Substitutions in a minibinder against a Burkholderiales DUF3168 domain-containing protein

The starting design is a helical minibinder of 75 residues, set against a DUF3168 domain-containing protein from Burkholderiales. All structures and binding effects here are computed predictions, and none is a laboratory measurement.

Target: MASAESVTYGALKALAGGRVYPDVAPASPVKPYIVYQSVGGTDETTFDGADTLQNSRMQVSVWSISRSEAASIIKQVRAALTAEPVQGVPIGAPVSVYEDDTKLYGSQQDFSIWYQE

Starting design: HRVITLPEVANVFQRQGEREARRSGMSLADLRRRFRRIAELDRRYRASGKKDERLRRELDREKTRFYERLRRALQ

Here is the predicted structure of the unmutated complex.
Amino acid sequence: MASAESVTYGALKALAGGRVYPDVAPASPVKPYIVYQSVGGTDETTFDGADTLQNSRMQVSVWSISRSEAASIIKQVRAALTAEPVQGVPIGAPVSVYEDDTKLYGSQQDFSIWYQE
Amino acid sequence: HRVITLPEVANVFQRQGEREARRSGMSLADLRRRFRRIAELDRRYRASGKKDERLRRELDREKTRFYERLRRALQ
């Protein structure tokens, strides 16, 4: 059984020291860490004969106390999610953010990922 | 090597389909119809409880052929 979340976790689980979390990081997380969340998906008719085939727009966020570390890890994320067996498609370029409340640098990248349950 | 999965073909098609259409002269619609036939084989194989060996072999062959065509478009 594969979900968008399980496919994403499987590709990313060795990154950021294994600190890879769906939706929300735990309280006071060890840095760096990765959060991933489905933020949509396409009901693309291209594959309208494969009703178990589904799409997710997966947003992956890397959080770190170091801008360079966040940038480095999001590159590893892109490499992992675009490689076999996932071969997802990046949507746009990574976006740099800073969260003043947590004092963390973020790098975010969306991916289009087809999966089948 | 490993068996190519239907989602993997879909992801590669999403990435490379337009390039393959330009390279080969096939329309994107034609390529979509080809993928749809592979998806139909997958549905039939799953409906057999994944026990129809002849259908499994045909599905794996067609997935691989289509996948390799799309990968060549990268070059």

The binder's helix 1 lies across target strand residues L53 and S112 to Q116, and along the target loop from E84 to V89. From this helix, P7 and A10 make nonpolar contacts, while E8, N11, Q14 and R15 form hydrogen bonds. Helix 3 meets the target around T46, F47, A50, L53 and Q116. Binder R2 forms a salt bridge with target E84, and Y67 on helix 4 hydrogen-bonds to target E84 and Q87.

Each round alters the parent, meaning the best design so far, and is judged against it. Substitutions are always in the binder.

Round 1. Think of A10→R, A39→V and R46→E together as a predicted downgrade to binding. The variant has no reliable placement on the target. In the parent, A10 rests against target F47 and W114, A39 meets target A50, and R46 only grazes the surface. A long, charged arginine may fit poorly between aromatic rings where a methyl group sat, though any of the three could be responsible. The starting design remains the parent.

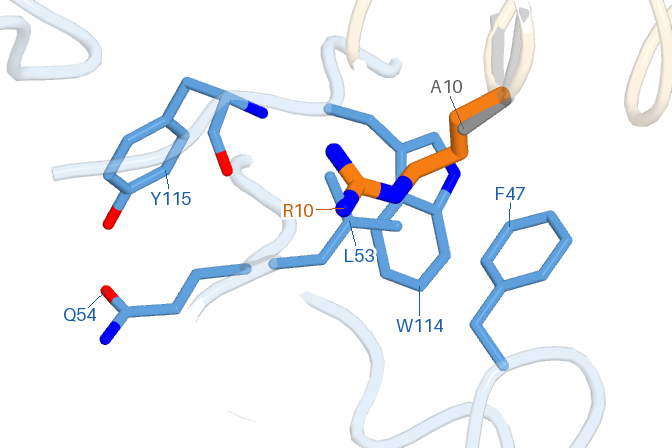
A10→R overlaid on the parent's pose near target F47, L53 and W114, with the old side chain gray, the new one orange and target residues blue. Here and below, any dashes link polar atoms that lie close in one sampled model; the text follows the consensus of the predictions, so the two can differ.

Round 2. Introduced into the binder, A39→M and K63→L give a predicted affinity that is improved. On helix 3, M39 keeps alanine's contact with target A50 and also reaches F47, plausibly because a flexible, nonpolar chain can settle against the ring. Position 63 on helix 4 makes no lasting target contact either way. Elsewhere, binder N11 gains target G88 and I113, while P7 loses target L53. The credit cannot be divided, and both substitutions carry forward.

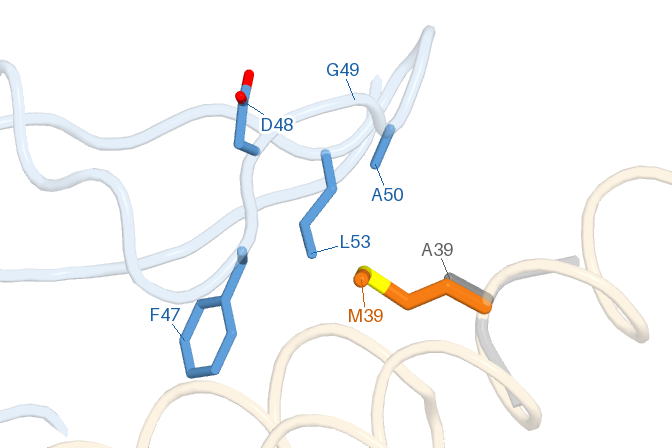
A39→M beside target F47, A50 and L53.

Round 3. If the binder is given D30→E, D60→N and R71→K, it is predicted to bind the target better. Positions 30 and 60 stay out of steady contact. On helix 4, K71 now brushes target Q87, where arginine had no lasting partner, and binder L6 comes to rest on target L53. These small changes do not clearly explain the gain. All three substitutions join the parent.

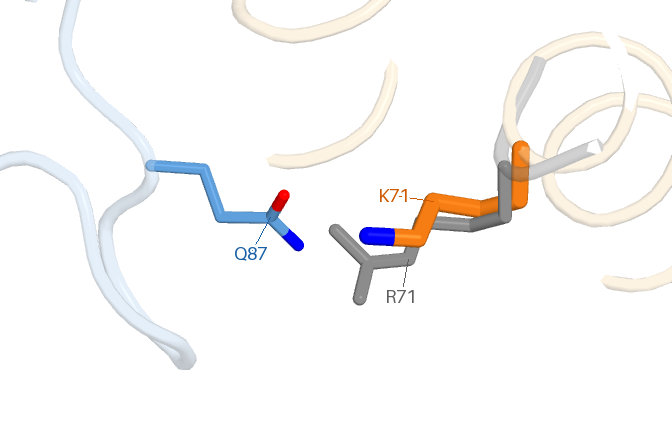
R71→K near target Q87.

Round 4. Think of N11→L with D42→S as a large downgrade to predicted binding. No dependable docked arrangement emerges. The parent's N11 hydrogen-bonds to the backbone of target V86 and W114, linking loop and strand, while D42 hydrogen-bonds to target Q116. Leucine has roughly asparagine's size but no polar group, and serine may be too short to stand in for aspartate. Either loss could matter, and neither substitution is kept.

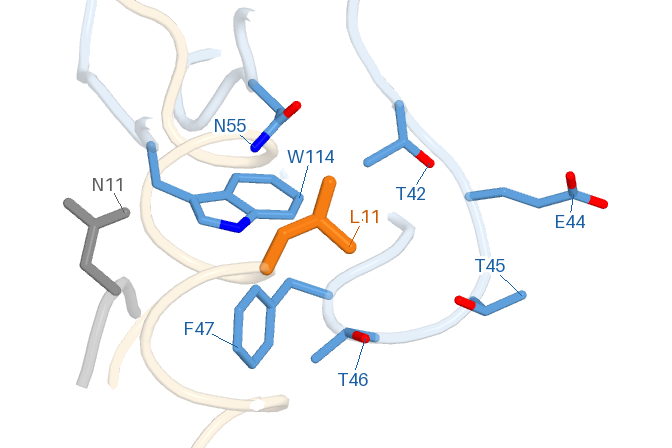
N11→L overlaid on the parent's pose, with target F47, N55 and W114 among the residues drawn.

Round 5. Introduced together, P7→G, Q14→I and M39→R give a computed affinity that is severely compromised. The model cannot place this variant with confidence. Glycine removes the proline ring that lies against target Y115 and Q116. Isoleucine cannot supply Q14's hydrogen bonds to target S112 and W114, and arginine brings charge to the nonpolar contact with target F47 and A50. Each is a plausible cause, and the parent stands.

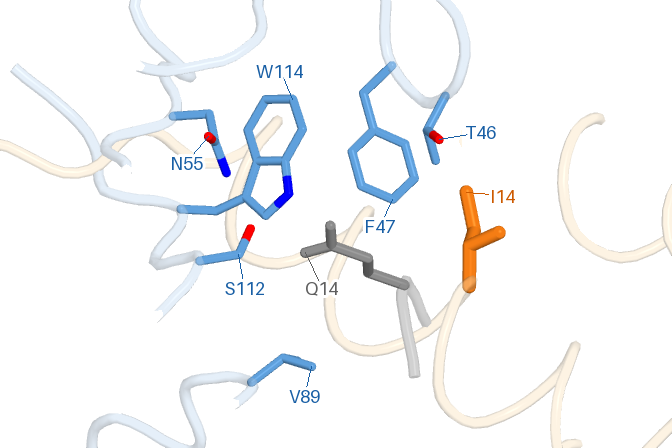
Q14→I overlaid on the parent's pose, with target V89, S112 and W114.

Round 6. If the binder is given R32→E alone, it is expected to bind far worse. The variant finds no convincing position, although the parent's R32, on helix 3, only skims target T45 and T46. Such light contact does not explain the loss. Reversing the charge might repel nearby target D48 or disturb the binder's own helices, but both ideas are conjecture. R32 stays.

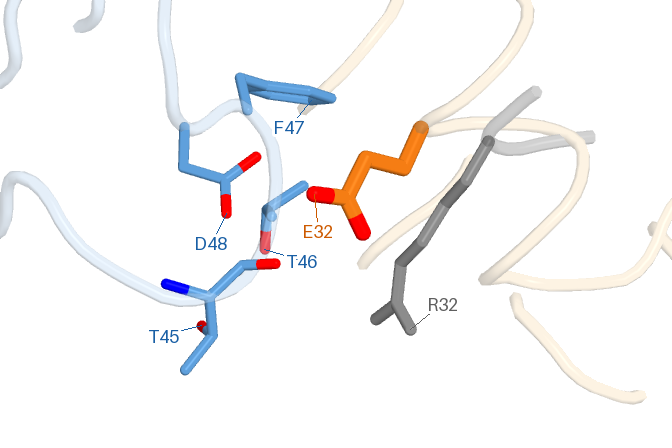
R32→E overlaid on the parent's pose near target T45, T46 and D48.

Round 7. Think of R2→K, L6→I and R32→K as a steep predicted downgrade. The bound arrangement becomes uncertain even though each residue keeps its chemical class. In the parent, R2 forms a salt bridge with target E84, L6 leans on target L53, and R32 grazes target T45 and T46. Lysine lacks arginine's broad hydrogen-bonding head, and isoleucine branches closer to the backbone than leucine, so shape may matter at one or more of these sites. None is kept.

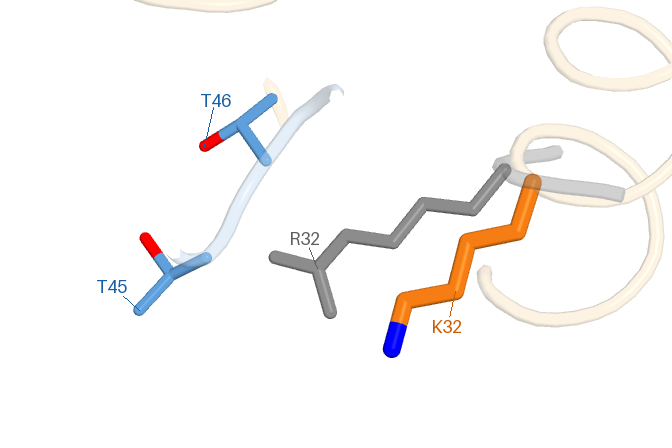
R32→K overlaid on the parent's pose beside target T45 and T46.

Round 8. Introduced into the binder, A47→E and R56→Q give a modelled affinity that is compromised. Neither position, on helices 3 and 4 respectively, has a steady target partner before or after, so the contacts offer no explanation. Both substitutions make the binder less positive, which could act indirectly. The parent is unchanged.

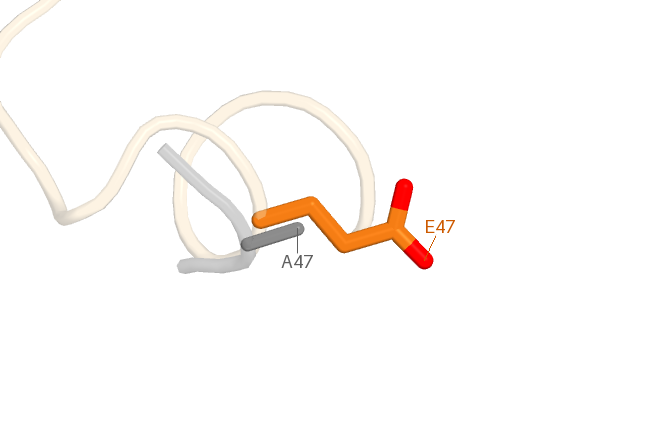
A47→E, with no target residue close enough to be drawn.

Round 9. If the binder is given A10→E and F35→H, it is predicted to bind much more weakly. Its placement is no longer trustworthy. The parent's A10 sits against target F47, L53 and W114, and F35 on helix 3 shares F47 and L53. Both replacements bring polar groups into this hydrophobic patch, where shedding water is probably costly. Their separate effects are unknown, and both are dropped.

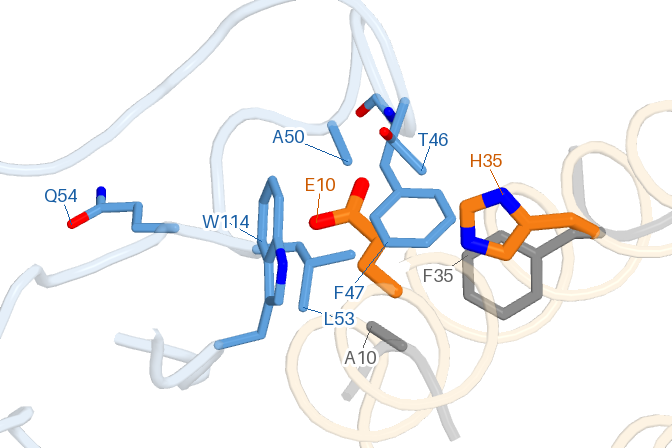
A10→E and F35→H overlaid on the parent's pose around target F47, L53 and W114.

Round 10. Think of L6→V, Q14→R and R32→F as a major downgrade in predicted binding. The model settles on no credible complex. Valine shortens the side chain that reaches target L53. Arginine is longer than Q14 and cannot accept hydrogen bonds, so it may not suit target S112 and W114. Phenylalanine removes the charge beside target T45 and T46. No single cause can be picked out, and the parent stays.

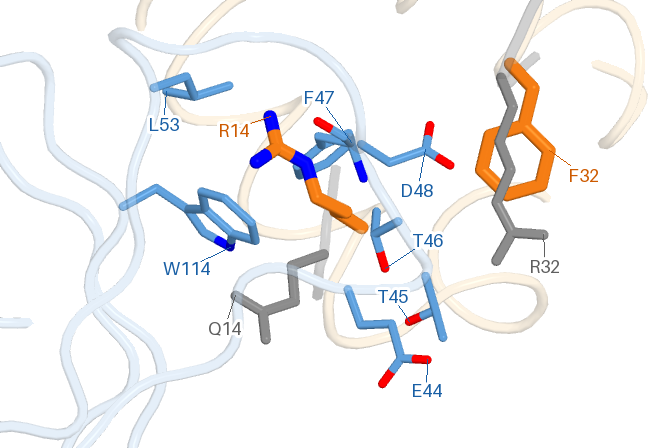
Q14→R and R32→F overlaid on the parent's pose, with target T45, T46, F47 and W114.

Round 11. Introduced alone, Q16→F gives a predicted affinity that is greatly improved. Position 16 lies in a loop just after helix 1, and neither side chain holds a steady target contact. Elsewhere, binder Q14 gains a hydrogen bond to the backbone of target S112, and K71 forms one with target Q87. The ring may steady the binder's own fold and so align these polar groups, although that is an inference. F16 carries forward.

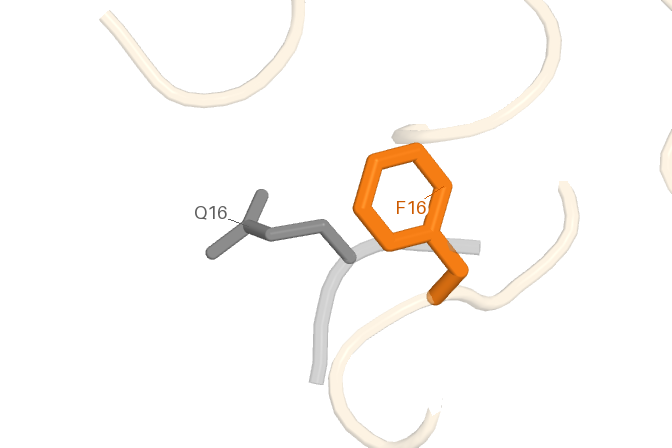
Q16→F, with no target residue near enough to be shown.

Round 12. If the binder is given L6→W, it is expected to bind far less well. The variant cannot be positioned reliably. L6 on helix 1 lies against target L53, and tryptophan is also hydrophobic but much bulkier. Taken with the isoleucine and valine variants, which carried other changes, this suggests a site suited to leucine's particular size and shape. L6 is retained.

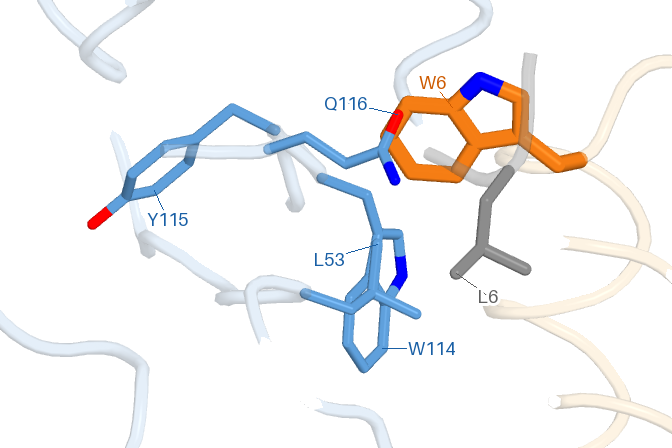
L6→W near target L53, W114, Y115 and Q116.

Round 13. Think of P7→M as a large predicted downgrade to binding. Methionine keeps the contact with target Y115 and reaches target V7, but gives up proline's contact with target Q116. The new contact evidently does not compensate in the model. Proline's compact, rigid ring may both fit the strand and shape the start of helix 1, which would also fit the glycine variant in round 5. P7 stays.

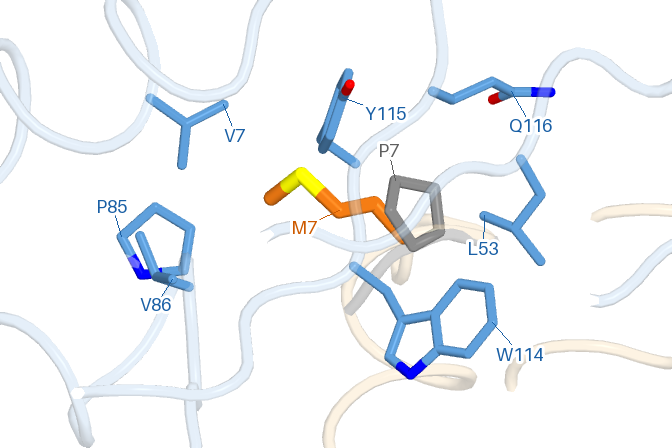
P7→M among target V7, Y115 and Q116.

Round 14. Introduced together, N11→L, Q14→E and Y67→S give a computed affinity that is badly compromised. No secure placement is found. Leucine again forfeits N11's hydrogen bonds to the target backbone. Glutamate matches Q14's shape but cannot donate a hydrogen bond to the backbone of target S112, and serine probably falls short of Y67's partners, target E84 and Q87. These losses cannot be separated, and all three substitutions are discarded.

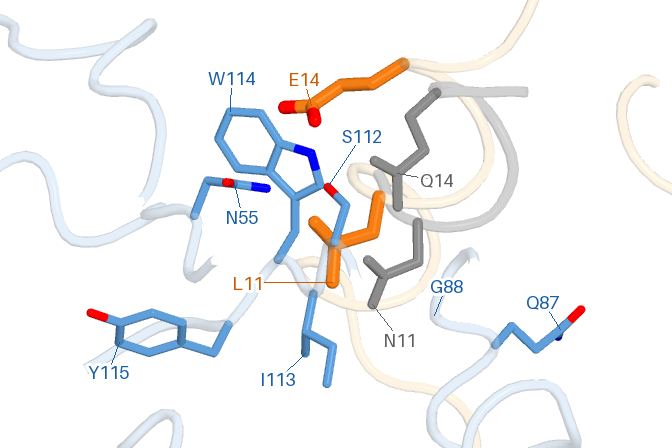
N11→L and Q14→E overlaid on the parent's pose, with target Q87, S112 and W114.

Round 15. If the binder is given V12→I, M39→L and K51→G, it is predicted to bind worse. I12 touches target Q87 as valine does, and loop position 51 stays clear of the target. L39 meets target F47 and A50, whereas M39 in the current parent only grazes target L53. Binder R46 gains target T52, but F35 loses target L53. That loss might outweigh the gains, or glycine might loosen the loop. The parent stands.

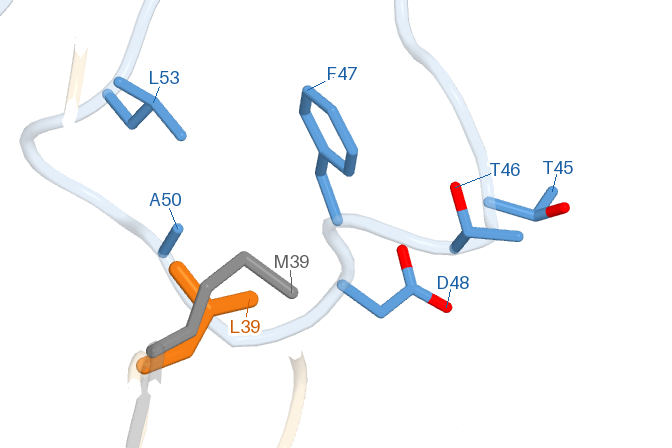
M39→L beside target F47, A50 and L53.

Round 16. Think of A10→Q as a severe downgrade to modelled binding. The variant lacks a believable docked position. A10 fits against target L53 and W114, and this lone substitution shows that added charge is not needed for the predicted loss. Arginine, glutamate and glutamine are all longer and more polar than alanine, which points to a tight, nonpolar space. A10 is kept.

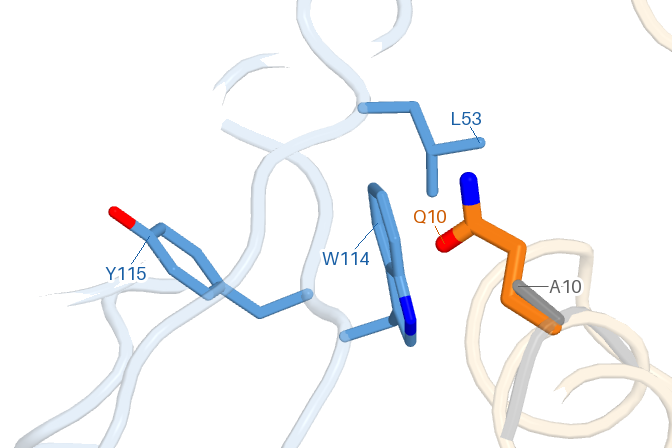
A10→Q overlaid on the parent's pose against target L53, W114 and Y115.

Round 17. Introduced into the binder, D42→L gives a predicted affinity that is heavily compromised. Aspartate on helix 3 hydrogen-bonds to target Q116, while leucine makes only glancing contact with it. The target's amide seems to need a polar partner with enough reach, a reading that also fits the serine variant in round 4. D42 remains.

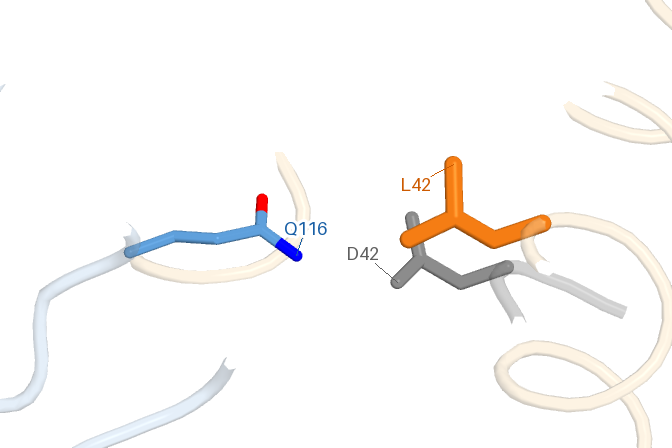
D42→L next to target Q116.

The best design overall comes from round 11 and carries Q16→F, D30→E, A39→M, D60→N, K63→L and R71→K. Its modelled interface is confident, and it is predicted to bind far better than the start.

Final design: HRVITLPEVANVFQRFGEREARRSGMSLAELRRRFRRIMELDRRYRASGKKDERLRRELNRELTRFYERLKRALQ

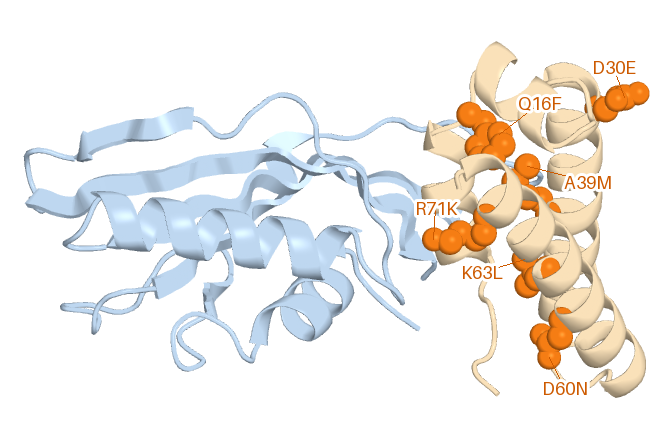
The final complex, with the target pale blue, the binder pale orange and side chains that differ from the start as orange spheres.

Against this target, the predictions favor a closely fitted helix 1. They prefer binder L6 on target L53, the compact P7 against target Y115 and Q116, and the small A10 against target L53 and W114. Binder F35 also covers L53, while the benefit of M39 is less certain.

Around this patch, the predictions favor well-placed polar groups. Binder N11 and Q14 offer amides to the backbone of target V86, W114 and S112, and D42 pairs with target Q116. Binder R2 and Y67 engage target E84, while E8, Y67 and K71 hydrogen-bond to target Q87. Of these positions, only 42 is tested alone. Outside the main contacts, the predictions favor phenylalanine at binder position 16 and keeping R32.

The changes to avoid, on these predictions, are extra bulk at binder position 6, loss of proline at 7, long polar side chains at 10, negative charge at 32, and nonpolar replacements for the hydrogen-bonding residues.